A nanobody against a bacterial tRNA methyltransferase

An alanine-rich helix offers a binder little to hold: small methyl groups, backbone atoms and few deep recesses. This site on a bacterial tRNA (guanine-N(7)-)-methyltransferase sets such a helix beside a strand and loops bearing charged and aromatic residues, so a nanobody has to cover a shallow, nonpolar surface while satisfying its polar neighbours. No binding was measured, and all structures and outcomes here come from computational prediction.

Target sequence: MFDPEIPASRPGPWDWADLFGRSAAVELELGFGKGRFLLESARAQPATDFVGVELSRKWFRDAKRRMQKHEDCPENLRIVCAEAMDLLARKVPDASLAALHVYHPDPWPKRRHHKRRLLGPRFLAEATRAIAPGGELRVTTDHAGYAARIAALLAAPPGFAAMDWPADALPNTHFEAKYRLEGRPIHRFRLRREES

Starting nanobody: QVQLQESGGGLVQPGGSLRLSCAASGSVSGINYVGWYRQDPGKGRELVALIENDGILTYAGSVKGRFTISRDNAKNTVYLEMSSLKPEDTAVYYCNAAKSDETGSMRFFWGQGTQVTVSS

The predicted pose of the binder on its target:
Amino acid sequence: MFDPEIPASRPGPWDWADLFGRSAAVELELGFGKGRFLLESARAQPATDFVGVELSRKWFRDAKRRMQKHEDCPENLRIVCAEAMDLLARKVPDASLAALHVYHPDPWPKRRHHKRRLLGPRFLAEATRAIAPGGELRVTTDHAGYAARIAALLAAPPGFAAMDWPADALPNTHFEAKYRLEGRPIHRFRLRREES
Amino acid sequence: QVQLQESGGGLVQPGGSLRLSCAASGSVSGINYVGWYRQDPGKGRELVALIENDGILTYAGSVKGRFTISRDNAKNTVYLEMSSLKPEDTAVYYCNAAKSDETGSMRFFWGQGTQVTVSS
Repeated sequence: MFDPEIPASRPGPWDWADLFGRSAAVELELGFGKGRFLLESARAQPATDFVGVELSRKWFRDAKRRMQKHEDCPENLRIVCAEAMDLLARKVPDASLAALHVYHPDPWPKRRHHKRRLLGPRFLAEATRAIAPGGELRVTTDHAGYAARIAALLAAPPGFAAMDWPADALPNTHFEAKYRLEGRPIHRFRLRREES
Repeated sequence: QVQLQESGGGLVQPGGSLRLSCAASGSVSGINYVGWYRQDPGKGRELVALIENDGILTYAGSVKGRFTISRDNAKNTVYLEMSSLKPEDTAVYYCNAAKSDETGSMRFFWGQGTQVTVSS
């Protein structure tokens, strides 16, 4: 049975080619939750390597169990149970990601908790470092207040250009239809790291 | 779809004050925030201050305590009151607004910019 787990204790910075046993584009999801995006993406894009981090031990174990079910866990998938900023800052090599995905990060709606939010100036500095030229940052949220803060952070980030997120390119077209039926707007951000 | 017009920039001595205005027009309903960015020649734009739709304020550390952002909803206008100005505040100041389109993609709208120059 293939085990996709990377131990959080493995010292960084990591070497993606060593971890995956091949040289390929690498995409990282922060806070993968149930792991649906990772699993579907790894299956749909076997030539790309996918890594995910999840802080919740319960969510992590449940997602890992689902990924290993039926002995068909894709070998281009890796997961780690860790704090997202710690992984990004300490484990992810410079200019090594083809895409960084942050979908529905915890909004921490009370003002006293806003310092717990993943997306802020430190995150942008680490994303800028970690994403390769030509690589992408993709973010979604359904929380209007957090969307405003994310928009302010991402309005003119140095070294990135905003991109359209066309409906036919959406990895969450299924989610958009679901949330439209529920009446919840989804705020989406797509940026490309500029060539130097 | 959203038009932003800045005014109030100019030349001022160190320690002086200025008030910038940003009037929004067009399809202004559904704006997530309005705010101010500034840009030195050859550098990227940096956040100065913003006001969210629910009234939450954010300031860059370099301006906290010296600048105040406020809003007049009846005029669809956001203000930046700048005091204790320093030569380091010299920049082009841009009004910025963000609004999601009907597909959920975040759209950014910018004014043309207004020059603030602080020199003795």

Numbering runs sequentially along each chain, rather than by an antibody scheme. At the start, the binder's Y33, Y37, E52, F108 and W110 lie along the target's helix and the loop after it, from A148 to A156. The binder's CDR3 also follows the target strand H187 to F189 and reaches D164. Each design makes one change to the parent sequence, meaning the best one so far.

Relative to the parent sequence, S105→D in CDR3 makes the predicted interaction neither stronger nor weaker. Serine only grazes the target's W165 and R188. Aspartate rests against W165, hydrogen bonds to its backbone and forms a salt bridge with R188. The cost of taking a carboxylate out of water near the target's acidic D164 may cancel these gains. The parent sequence stays.

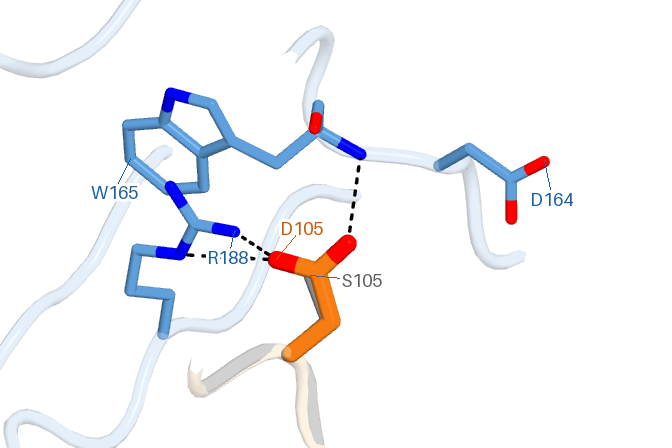
S105→D near the target's D164, W165 and R188, with the old side chain in gray, the new one in orange and target residues in blue. These views use one predicted model apiece and draw its polar contacts as dashes; the discussion ignores those that don't recur across predictions.

The F108→L substitution in CDR3 reduces predicted affinity. Phenylalanine lies against the target's A151, L154, A155 and F189, where helix meets strand. With leucine the binder cannot be placed reliably, so its contacts are unknown. A smaller, branched side chain probably covers this patch less well than a flat ring. F108 stays.

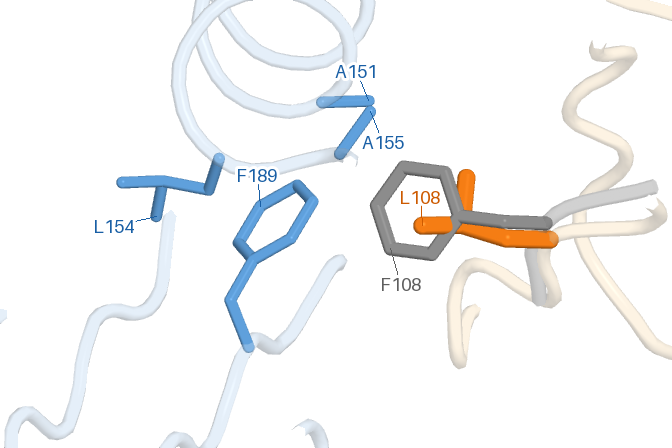
F108→L beside the target's A151, L154, A155 and F189.

M106→E, also in CDR3, is worth a look, because it impairs modelled binding. Methionine fits against the target's A151, H187 and F189, while its backbone hydrogen bonds to that of R188. Glutamate leaves the binding mode uncertain, plausibly because it brings a charge into largely nonpolar surroundings. The change is dropped.

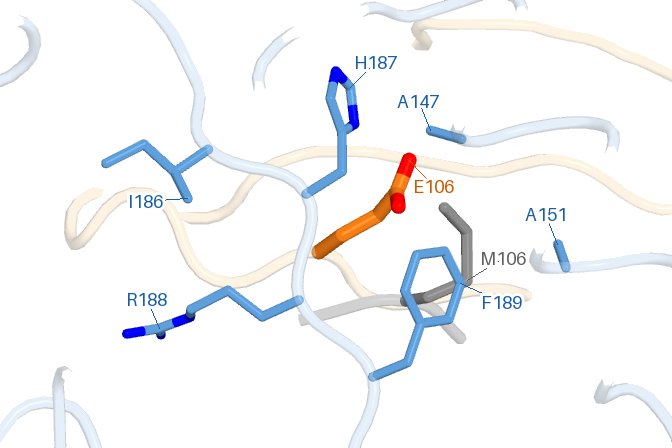
M106→E among the target's A151, H187, R188 and F189.

Against the parent sequence, E102→S leaves the computed interaction about the same. Neither side chain at this CDR3 position keeps in contact with the target, which fits the indifference to losing a charge. E102 remains.

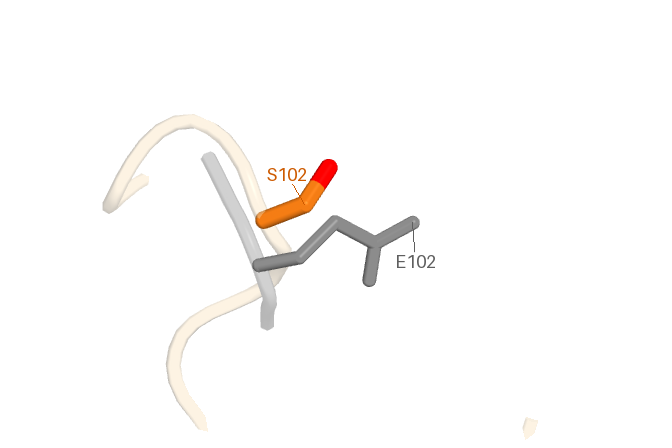
E102→S, with no target residue close enough to be drawn.

The R107→K substitution in CDR3 enhances predicted affinity. Both residues form a salt bridge with the target's D164. Lysine's compact charged tip may suit the geometry better than arginine's broad guanidinium, but the contacts do not explain the difference. K107 enters the parent sequence.

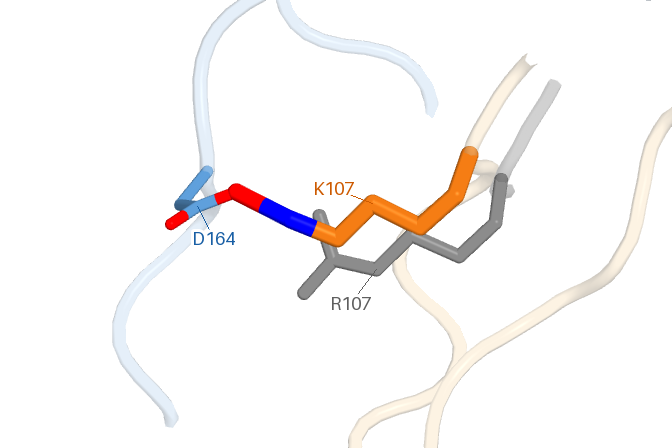
R107→K opposite the target's D164.

M106→E, now alongside K107, merits a look because it greatly impairs modelled binding. Methionine's fit against the target's A151, H187 and F189 again gives way to an uncertain placement. The apparent mismatch with a carboxylate holds with either basic residue next door, and M106 stays.

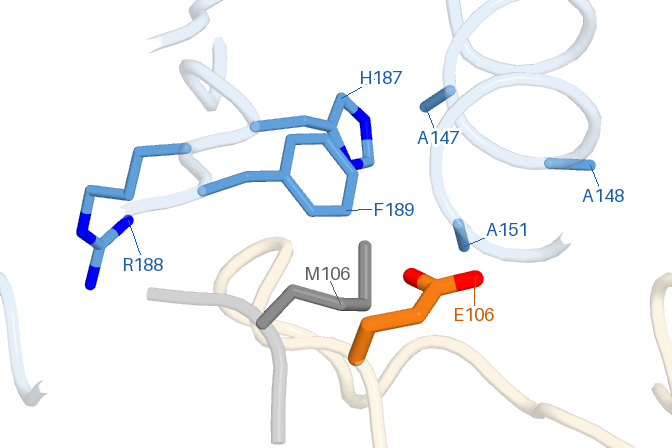
M106→E in the K107 background, near the target's A151, H187, R188 and F189.

Relative to the parent sequence, S105→N makes the predicted interaction stronger. Serine brushes the target's M163 through W165 and R188, whereas asparagine settles against W165 and hydrogen bonds to its backbone. The binder's L50 also gains contact with the target's A152. Aspartate made the same W165 contacts without benefit, so a neutral amide may offer them at a lower cost, although aspartate was tried before K107 was in place. N105 is carried forward.

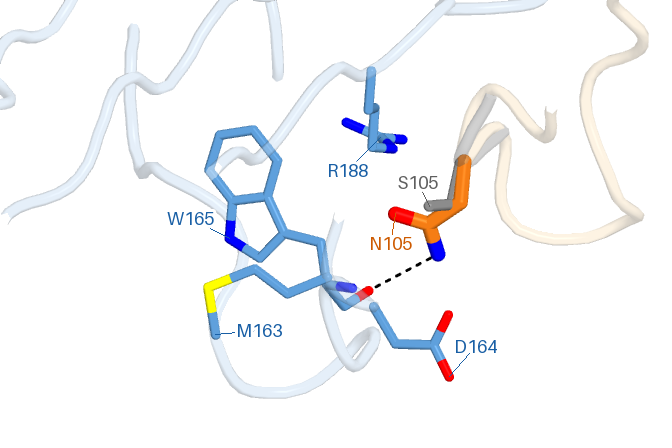
S105→N beside the target's M163, D164, W165 and R188.

The M106→L substitution sharply reduces predicted affinity. No dependable arrangement of the complex replaces the one in which methionine meets the target's A151, H187 and F189. Leucine is nonpolar and similar in size, so charge cannot be the whole story at this position. Taken with glutamate, it suggests a need for a side chain that is both nonpolar and slender. M106 is retained.

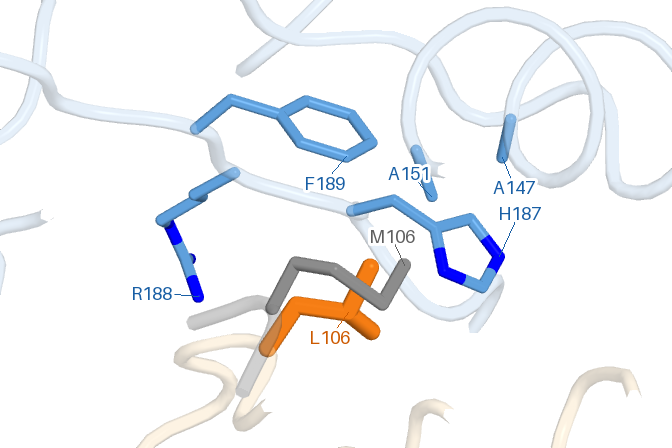
M106→L against the target's A151, H187 and F189.

S100→T in CDR3 is worth a look, because it improves modelled binding. Threonine keeps serine's hydrogen bond to the target's H187 and also presses against that residue, presumably through its added methyl group. The binder's L50 loses its contact with the target's A152, evidently without outweighing the gain. T100 joins the parent sequence.

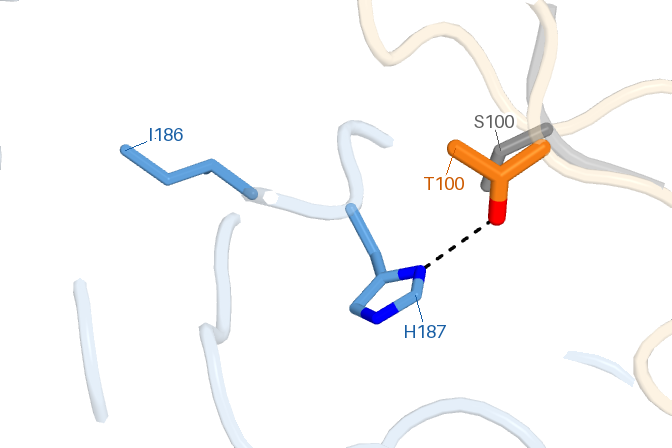
S100→T next to the target's I186 and H187.

Compared with the parent sequence, K107→T makes the computed interaction much weaker. The salt bridge to the target's D164 disappears, and threonine finds no lasting contact. It has neither the length nor the charge of lysine, and the change is dropped.

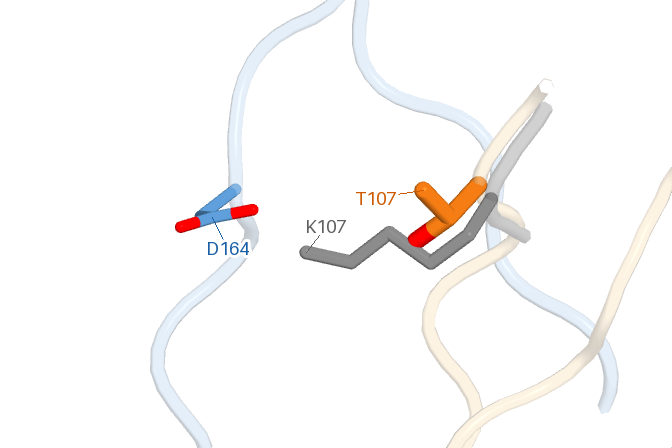
K107→T opposite the target's D164.

The K107→N substitution reduces predicted affinity. Asparagine likewise gives up the bridge to the target's D164 and gains nothing steady in return. Across arginine, lysine, threonine and asparagine, the likely requirement is a positive charge on a long side chain. K107 stays.

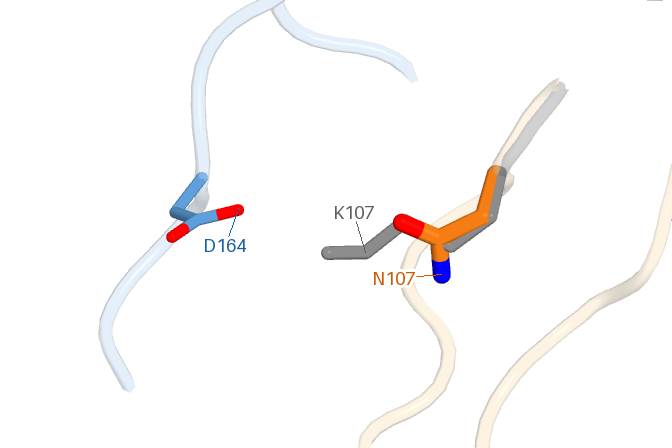
K107→N opposite the target's D164.

Y33→F in CDR1 deserves a look, because it severely impairs modelled binding. Both rings lie across the target's A148, A151 and A152, so these contacts do not explain the loss. The chemical difference is the hydroxyl, and in the starting complex tyrosine hydrogen bonds to the backbone of A151. Losing that option is a possible cause, though the bond is not evident in the current parent sequence. Y33 is kept.

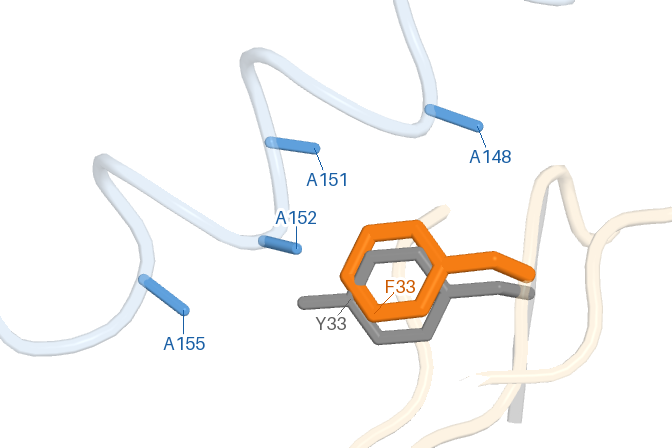
Y33→F over the target's A148, A151, A152 and A155.

Relative to the parent sequence, N105→W makes the predicted interaction far weaker. Tryptophan spreads over the target's W165, L170, R188, F189 and R190, and the binder's F108 picks up contact with F189, but the hydrogen bond to the W165 backbone is gone. Touching more of the target need not mean fitting it better: the bulky ring may crowd a spot suited to a small polar group. N105 remains.

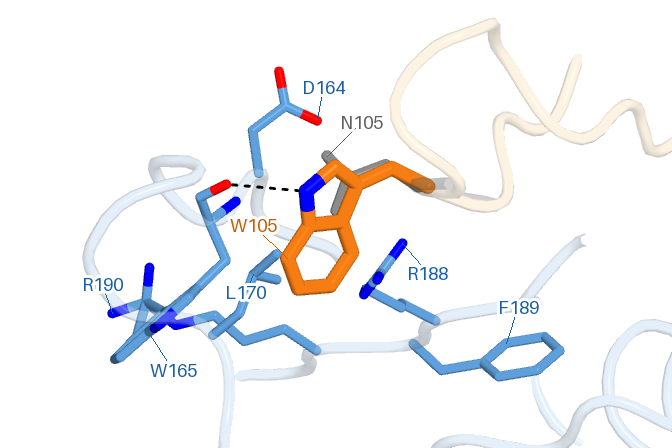
N105→W among the target's W165, L170, R188, F189 and R190.

The N96→S substitution, at the base of CDR3, lowers predicted affinity. Asparagine only skims the target's A155, and serine has no stable contact. Elsewhere, the binder's F108 gains contact with the target's F189, while its T58 loses a hydrogen bond to the target's R149. The effect may be indirect, through how the loop or the whole binder sits. N96 stays.

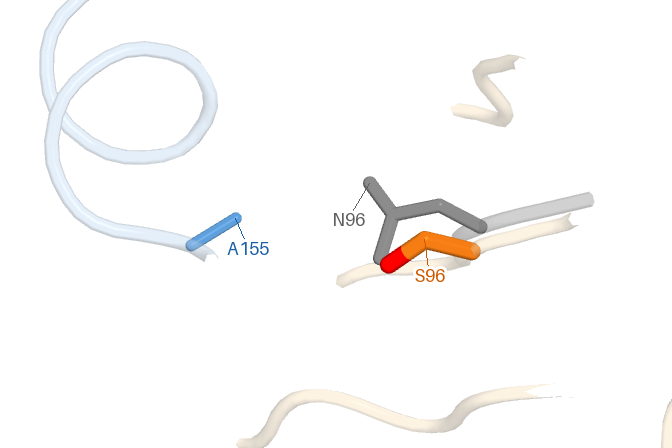
N96→S near the target's A155.

T100→A is worth a look, because it impairs modelled binding. Alanine cannot hydrogen bond through its side chain and hardly reaches the target's H187. The binder's L50 and F108 gain contacts with the target's A152 and F189, respectively, while M106 loses touch with A151. Serine, threonine and alanine together suggest that both hydroxyl and methyl are useful here. T100 is kept.

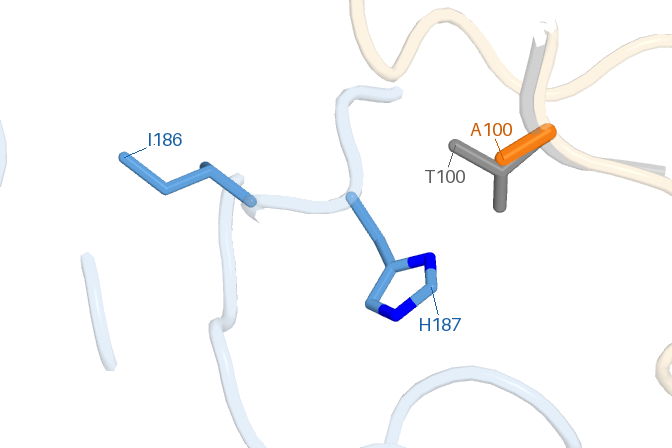
T100→A next to the target's I186 and H187.

Against the parent sequence, N32→H in CDR1 makes the predicted interaction much stronger. Asparagine lies at the fringe of the target's A148 and H187, while histidine rests squarely on A148. A flat ring plausibly covers the exposed methyl group better than an amide, though this modest difference in contact may not account for so large a gain. H32 is carried forward.

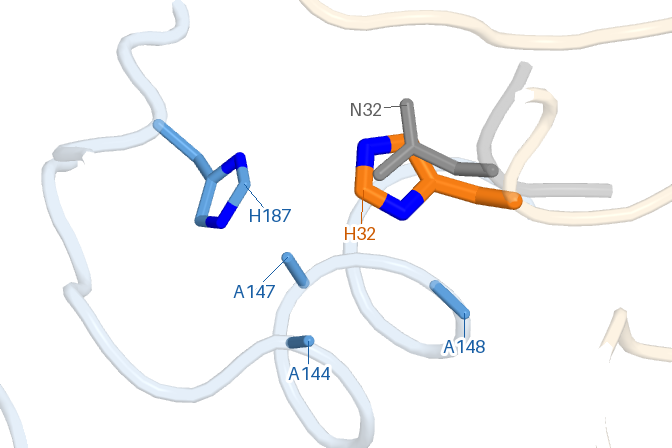
N32→H near the target's A144, A147, A148 and H187.

The G104→A substitution in CDR3 is about neutral for predicted affinity. Alanine preserves the backbone hydrogen bond with the target's R188 and adds contact with that residue. The main chain seems to do the work here, leaving the methyl tolerated but unrewarded. G104 stays.

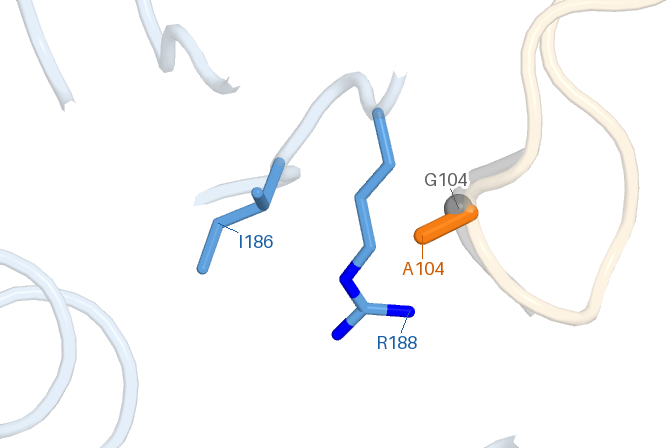
G104→A beside the target's I186 and R188.

The best design overall carries N32→H, S100→T, S105→N and R107→K. It is predicted to bind far better than the starting nanobody, and its interface is modelled with confidence.

Final nanobody: QVQLQESGGGLVQPGGSLRLSCAASGSVSGIHYVGWYRQDPGKGRELVALIENDGILTYAGSVKGRFTISRDNAKNTVYLEMSSLKPEDTAVYYCNAAKTDETGNMKFFWGQGTQVTVSS

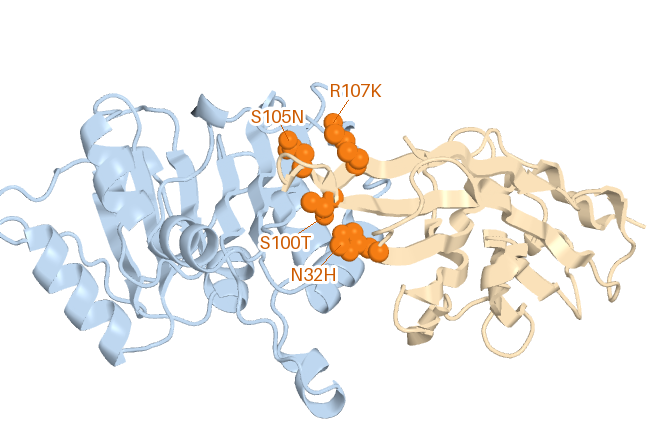
The final complex, with the target in pale blue, the binder in pale orange and the side chains that differ from the start as orange spheres.

On this target, the predictions favor flat rings over the alanine-rich helix: histidine at binder position 32, tyrosine with its hydroxyl at 33, and phenylalanine at 108. The binder's Y37 and W110 extend this cover toward the target's A155 and A156, and E52 and T58 engage R149, although none of these was varied. Along the strand, binder residues 103, 104 and 106 hydrogen bond to the target's R188 through their backbones, and a slender methionine at 106 reaches between A151 and F189.

Around this core, the predictions favor threonine at 100 for the target's H187, asparagine at 105 for the W165 backbone, lysine at 107 for D164, and keeping asparagine at 96. They disfavor glutamate or leucine at 106, leucine at 108, a bulky ring at 105, a short neutral residue at 107, and removing the hydroxyl at 33 or 100. Positions 102 and 104 tolerate the small residues tried, with no predicted gain.